Designing a minibinder against dUTPase

Target, dUTPase: MELTKLFNAQRQLDEHIEKEHPRQPGEDRLAKKILALHVELGELANEWRGFKFWSRDQKPRTIEHKFERFVDNLGNIEILKNPLLEEYVDNIHFAVSIALDLNVKPEKIAEFIITNVSPKKSIEDKFLYVNKKLVDLYEEIRDRNSANAVYYWVRLFEQLLQLGTILGFSWDEIEAAYFEKNKINHIRQENFY

Starting binder, 63 residues: SYKERMAEKVDEFDAELMSTEEIVDVMKAVQEFEDDGEELSEEAKKMTNLLAKAFAVIIKKDQ

Structure prediction before any mutation:
Amino acid sequence: MELTKLFNAQRQLDEHIEKEHPRQPGEDRLAKKILALHVELGELANEWRGFKFWSRDQKPRTIEHKFERFVDNLGNIEILKNPLLEEYVDNIHFAVSIALDLNVKPEKIAEFIITNVSPKKSIEDKFLYVNKKLVDLYEEIRDRNSANAVYYWVRLFEQLLQLGTILGFSWDEIEAAYFEKNKINHIRQENFY
Amino acid sequence: SYKERMAEKVDEFDAELMSTEEIVDVMKAVQEFEDDGEELSEEAKKMTNLLAKAFAVIIKKDQ
């Protein structure tokens, strides 16, 4: 797993966003990024769907089929669209953006990231545990212990990666989807989407 | 017990003397403790604080 490429790509995107949406005086943009990650985790759970015990449709959304007949006439472009993976990498996007604000250096911390998945947590527990690590990180940042926040970011990020493994994603799939989404996000900034 | 094992790890923890692998092993022990639902122990909280301080030093090194 190589994180340096993700961090470099995210830095370029964050600089592009800063150019188009400059920070306001007194704005706590780091807190906004943490809230955005919290929201994206919920959106990931919504695409996973497995907690929706009240629904007959509890399977993850890995292929979009609403316009399949229309899109089939256009040469099967939808095969490359995986809504669950797309939401997952949105979480990666915000996690890395937060790390950049904390001045995390991927080369200094990569060996401390634990990717092994424990069989003892249910997937519901894992979703909630990632959110717990996010709140722990926020509390550390809010107490102005920003130097200590790096450890909490490492524990958050490893749990997010373990969740990705549980969802069935390899690192190669995550990395490819991240760079595809990063490219789209740059285009959106230039075209006011 | 998990509490006794964690207390021993707290007593033995010294980030300046420990290798990366040894620090990772402590982090794995904390994760295992939390996975078993016992994360509110004082020893686990002490270990988390020691780990957070160790990482603060790690990221500040210029080499």

The site is a largely helical surface of the target. It includes a nonpolar patch around F112, V150, Y151 and V154, flanked by charged residues such as K108, K120, K133 and R155. The binder meets it with its second and third helices. All structures and binding outcomes here come from computation, and none is measured. Each variant is made from the best design so far, called the reference, and is compared with it.

Variant 1. T20Q+E34P+T48V ranks far lower than the starting design. In the binder's second helix, Q20 keeps the contact T20 makes with target F112 and adds a hydrogen bond to E111. In the third helix, V48 lies against target Y151 where T48 meets Y152. P34 gives up the glutamate's hydrogen bond to target Y129 and its salt bridge with K133. Proline also disrupts helices, making it a likely culprit, although the changes are not tested separately.

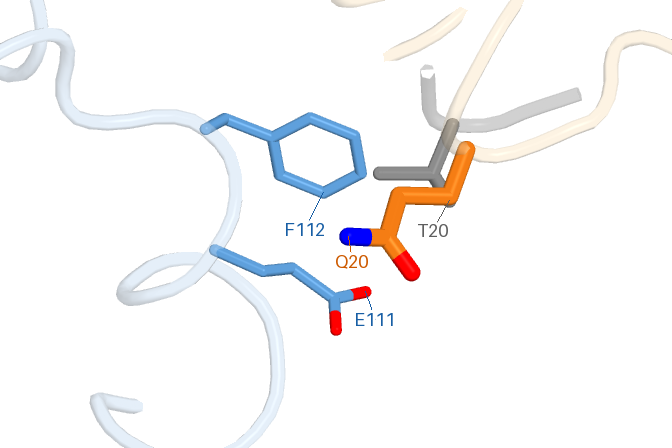
T20Q beside target E111 and F112, with the old side chain in gray, the new one in orange and target residues in blue. The close-ups each come from a single predicted structure, whose polar contacts are dashed; the text goes by what most predictions agree on, which may be fewer bonds.

Variant 2. With Q31R+E32F+F55G, computed binding drops sharply, and no reliable bound arrangement emerges. In the reference, binder Q31 only grazes the target and E32 has no lasting contact, whereas F55, in the third helix, nestles among target I109, F112, V150, Y151 and V154. Glycine removes that ring and tends to loosen a helix. This could explain the result, but the other changes may contribute.

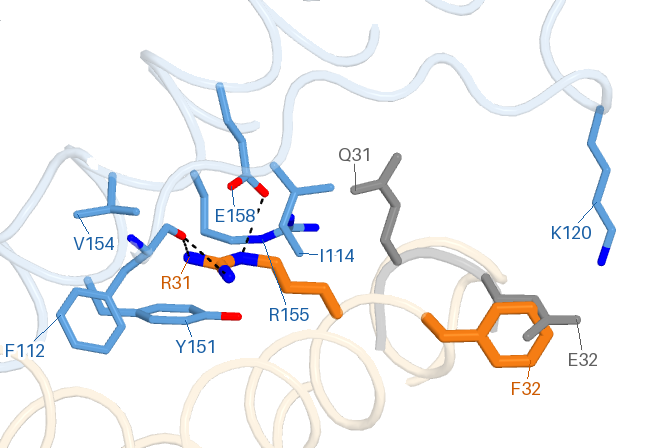
Q31R and E32F, shown with target residues including I114, K120, R155 and E158.

Variant 3. D36I ranks about level with the reference. Binder D36, in the second helix, forms a salt bridge with target K120. Isoleucine rests against the same lysine without a charge, and binder Q31 picks up a hydrogen bond to target Q159. The salt bridge appears dispensable, and the starting design remains the reference.

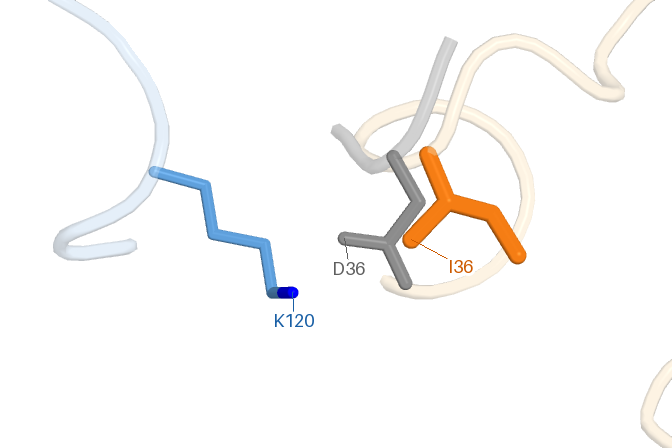
D36I next to target K120.

Variant 4. F55V lowers computed binding. Where the binder's phenylalanine spans the nonpolar patch, valine reaches only target F112, losing I109, V150, Y151 and V154. A new salt bridge between binder D62 and target K108 does not make up the difference. Since both side chains are hydrophobic, size and shape seem to matter here. F55 stays.

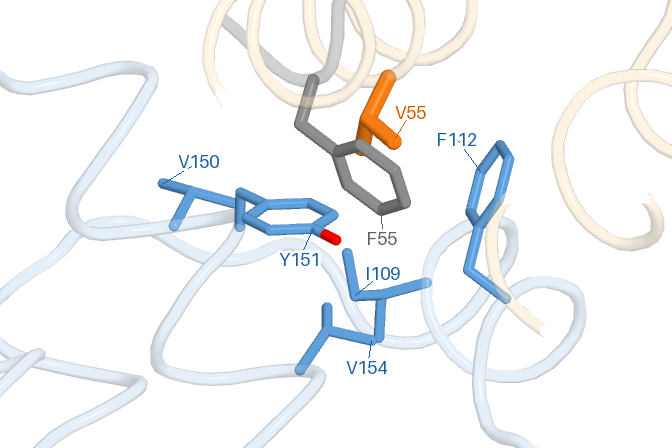
F55V among target I109, F112, V150, Y151 and V154.

Variant 5. M27D ranks far lower, with no dependable placement on the target. Binder M27, in the second helix, lies against target F112, Y151 and R155, and its backbone hydrogen-bonds to R155. Aspartate might seem a good partner for that arginine, but it is short and costly to shield from water. The inference is that this position needs a nonpolar side chain with reach.

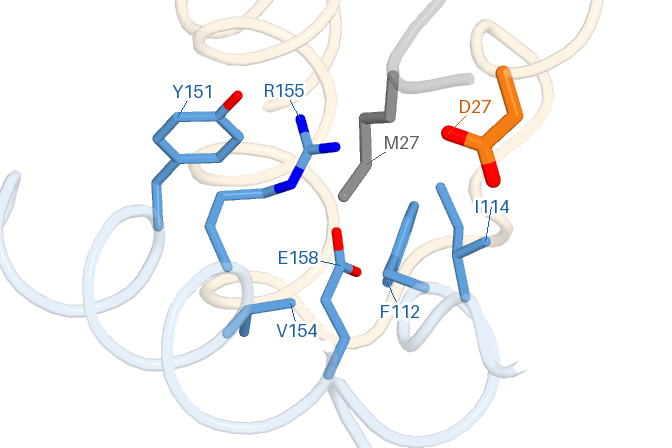
M27D laid onto the earlier design's pose, with target residues including F112, Y151 and R155.

Variant 6. For I23T+K28R+L40D, computed binding goes up. In the binder's second helix, T23 meets target F112 as I23 does, and R28 takes over the contact of K28 with I114. Loop position 40 has no persistent target contact as either leucine or aspartate. Elsewhere, binder I59 gains target A147, while other contacts fade, including the salt bridge from binder D35 to target K121. The contacts offer no clear explanation, and no single change can take the credit. All three carry forward in the new reference.

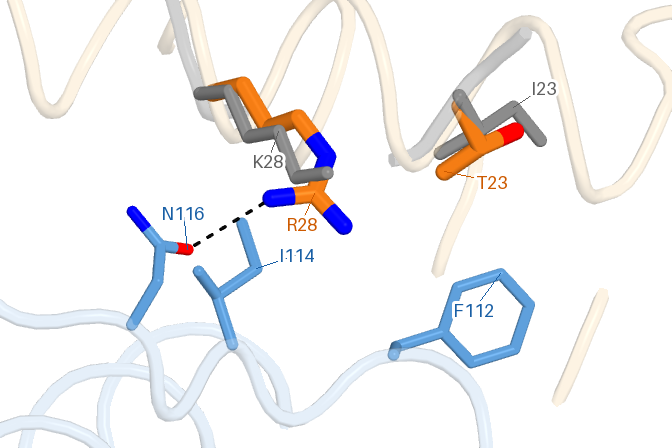
K28R and I23T near target F112, I114 and N116.

Variant 7. R28W+Q31F+E39L ranks below this new reference. Binder W28 keeps the contact with target I114 and extends to N116. F31 also leans on I114, but sacrifices the hydrogen bond that Q31 makes to target Q162 in the reference. In the loop, E39 has no settled partner and L39 only brushes target Y129 and K133. Added nonpolar bulk may suit these fairly polar surroundings poorly, and the changes are dropped.

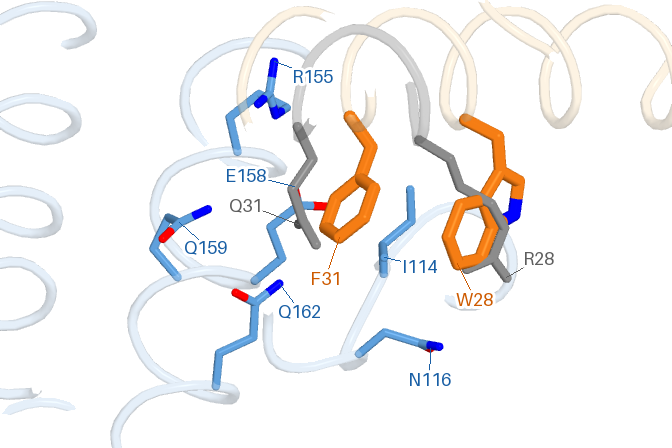
Q31F and R28W, with target I114, N116, R155, E158, Q159 and Q162.

Variant 8. E34I sends computed binding far down. Binder E34 lies against target Y129, hydrogen-bonds to it and pairs with the charge of K133. Isoleucine can make neither polar interaction and hardly reaches Y129. The binder also shifts, so that its T20 and T23 leave target F112. Together with the proline in variant 1, this suggests that the glutamate helps hold the second helix in position.

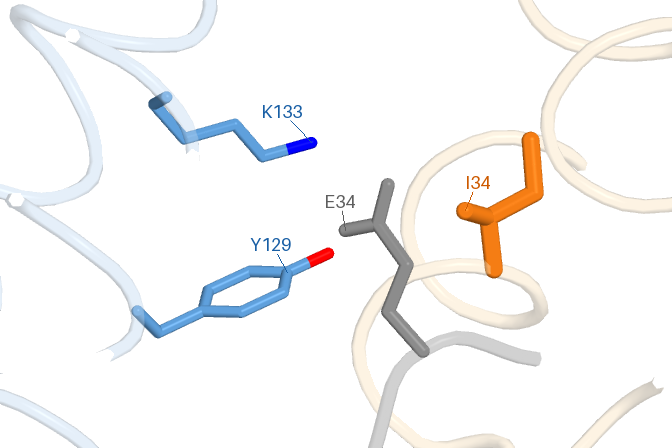
E34I beside target Y129 and K133.

Variant 9. Q31D+D35Y+D36W ranks well below the reference, a large drop. Binder D31 trades the hydrogen bond to target Q162 for a salt bridge with R155, but sits close to the like charge of E158. Y35 stays against target K120 while losing the aspartate's hydrogen bond to S118, and W36 gives up the K120 salt bridge without finding a stable partner. Variant 3 tolerates losing that bridge, so charge repulsion, the lost hydrogen bonds or aromatic bulk are likelier causes. This variant cannot separate them.

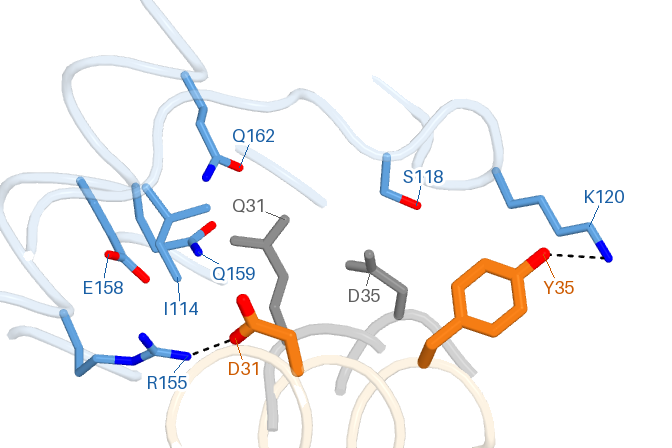
Q31D and D35Y, with target residues including S118, K120, R155, E158 and Q162.

Variant 10. A52F raises computed binding. In the reference, this third-helix alanine of the binder only skims target A147, N148 and Y151. Phenylalanine settles against N148, Y151 and Y152, while binder M27 regains target Y151 and binder F55 regains V150. The ring probably fills space beside the tyrosines that a methyl group leaves open. As the only change, it earns the credit and joins the reference.

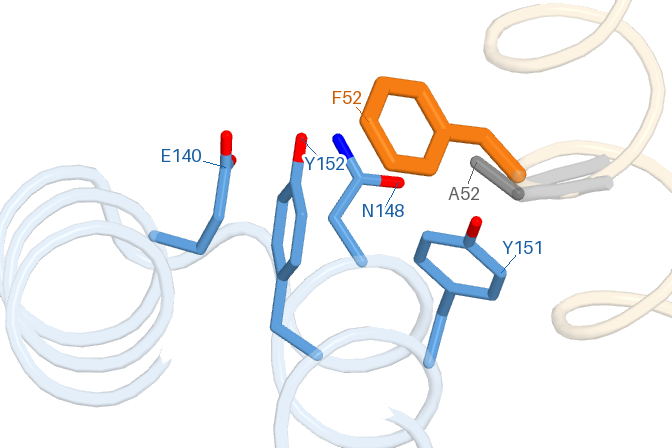
A52F with target E140, N148, Y151 and Y152.

Variant 11. A56S leaves computed binding essentially unchanged. Alanine and serine at this third-helix position of the binder both make only glancing contact with target A147, and the added hydroxyl finds no hydrogen-bond partner on the target. Either small residue seems acceptable, and A56 is retained.

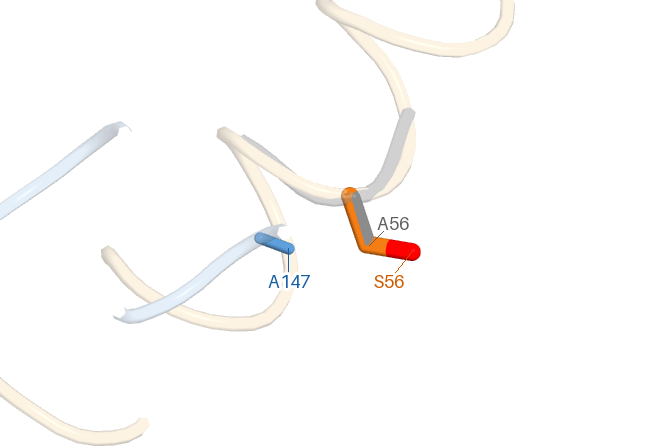
A56S next to target A147.

Variant 12. L51T ranks far lower. Binder L51, in the third helix, rests on target Y151. Threonine keeps that contact and even adds a hydrogen bond, but binder M27 loses both its side-on contact and its backbone hydrogen bond with target R155, and binder I59 leaves target A147. A smaller, polar residue that is less suited to helices may disturb the seating of the surrounding side chains. An extra hydrogen bond is no guarantee of a higher rank, and L51 stays.

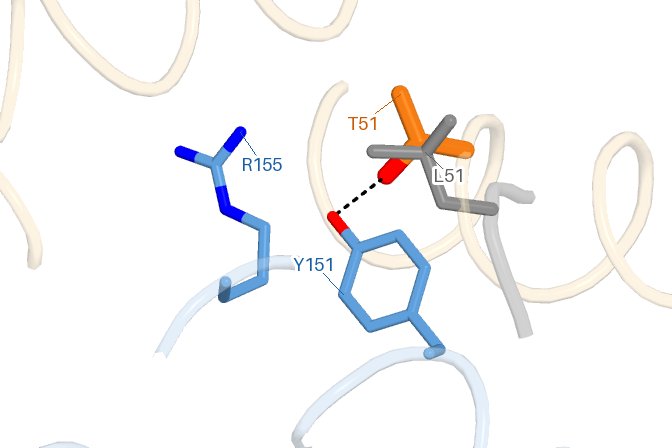
L51T near target Y151 and R155.

Variant 13. With D36N, the rank holds roughly steady. The binder's salt bridge with target K120 becomes a hydrogen bond, and binder D62 loses touch with target K108. As with isoleucine in variant 3, removing the charge costs little, perhaps because water competes for this ion pair. The reference keeps D36.

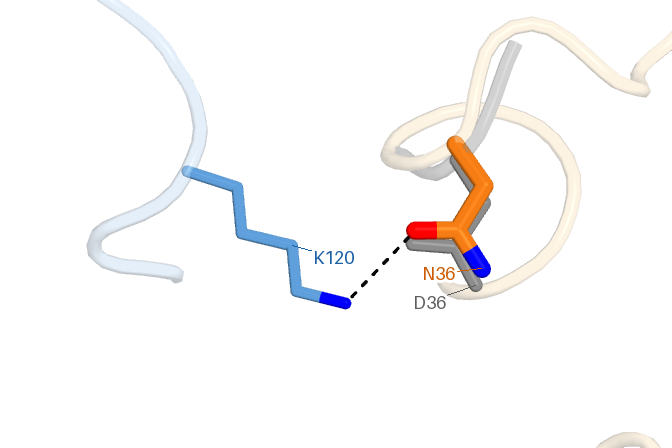
D36N beside target K120.

Variant 14. I58V makes little difference to computed binding. At this third-helix position of the binder, valine contacts target F112 just as isoleucine does. The extra carbon of isoleucine apparently adds little, in contrast to the ring at position 55. The reference is unchanged.

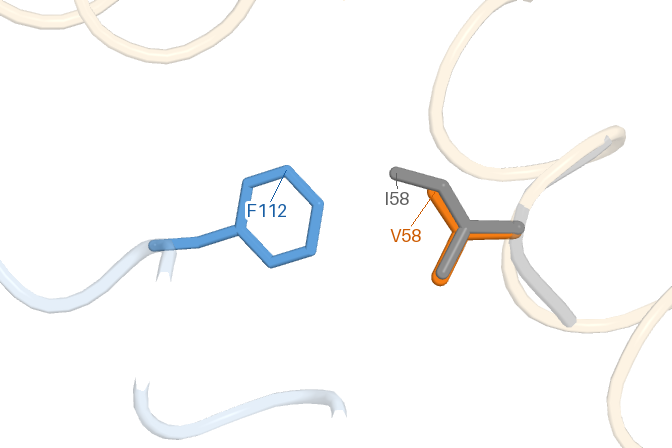
I58V next to target F112.

Variant 15. T23I+R28K+F52A ranks lower. These changes restore the starting residues, leaving only L40D. Binder I23 and K28 keep the contacts with target F112 and I114, respectively. A52, however, merely grazes target N148 and loses Y151 and Y152, while binder M27 slips off Y151 and binder F55 off V150. This largely mirrors variant 10 and points to the missing ring, although the other reversions may share in the effect.

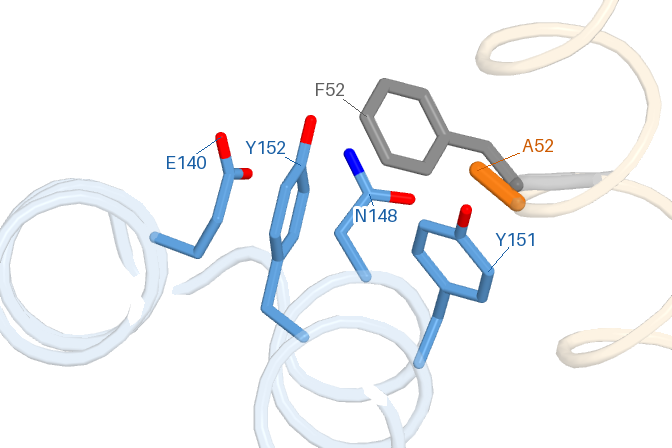
F52A with target E140, N148, Y151 and Y152.

The best design overall is variant 10, which carries I23T+K28R+L40D+A52F. It ranks far higher than the start, and its interface is predicted with confidence.

Final binder: SYKERMAEKVDEFDAELMSTEETVDVMRAVQEFEDDGEEDSEEAKKMTNLLFKAFAVIIKKDQ

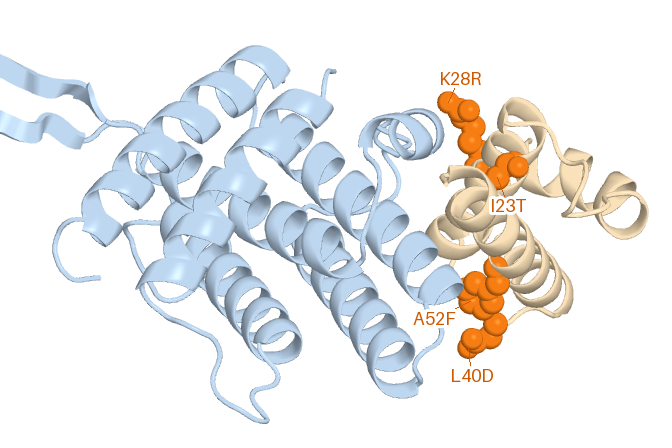
The whole final complex, with the target in pale blue, the binder in pale orange and side chains that differ from the start as orange spheres.

For this target, the predictions favor a binder that covers the surface around F112 and Y151 with substantial nonpolar side chains. On the binder, that means methionine at 27 reaching target F112, Y151 and R155, leucine at 51 against Y151, phenylalanine at 52 beside Y151 and Y152, and phenylalanine at 55 across F112, V150, Y151 and V154. They also favor glutamate at binder position 34, facing target Y129 and K133. There is more freedom at binder 36, where isoleucine and asparagine are tolerated, at 56, which accepts serine, and at 58, which accepts valine.

The predictions argue against a short, charged residue at binder position 27, smaller side chains at 51, 52 or 55, and losing the carboxylate at 34. More tentatively, since the evidence comes from combined changes, they favor leaving binder Q31 and D35 in place and keeping bulky aromatic residues off the stretch of the second helix that faces the target's loop from I114 to K121.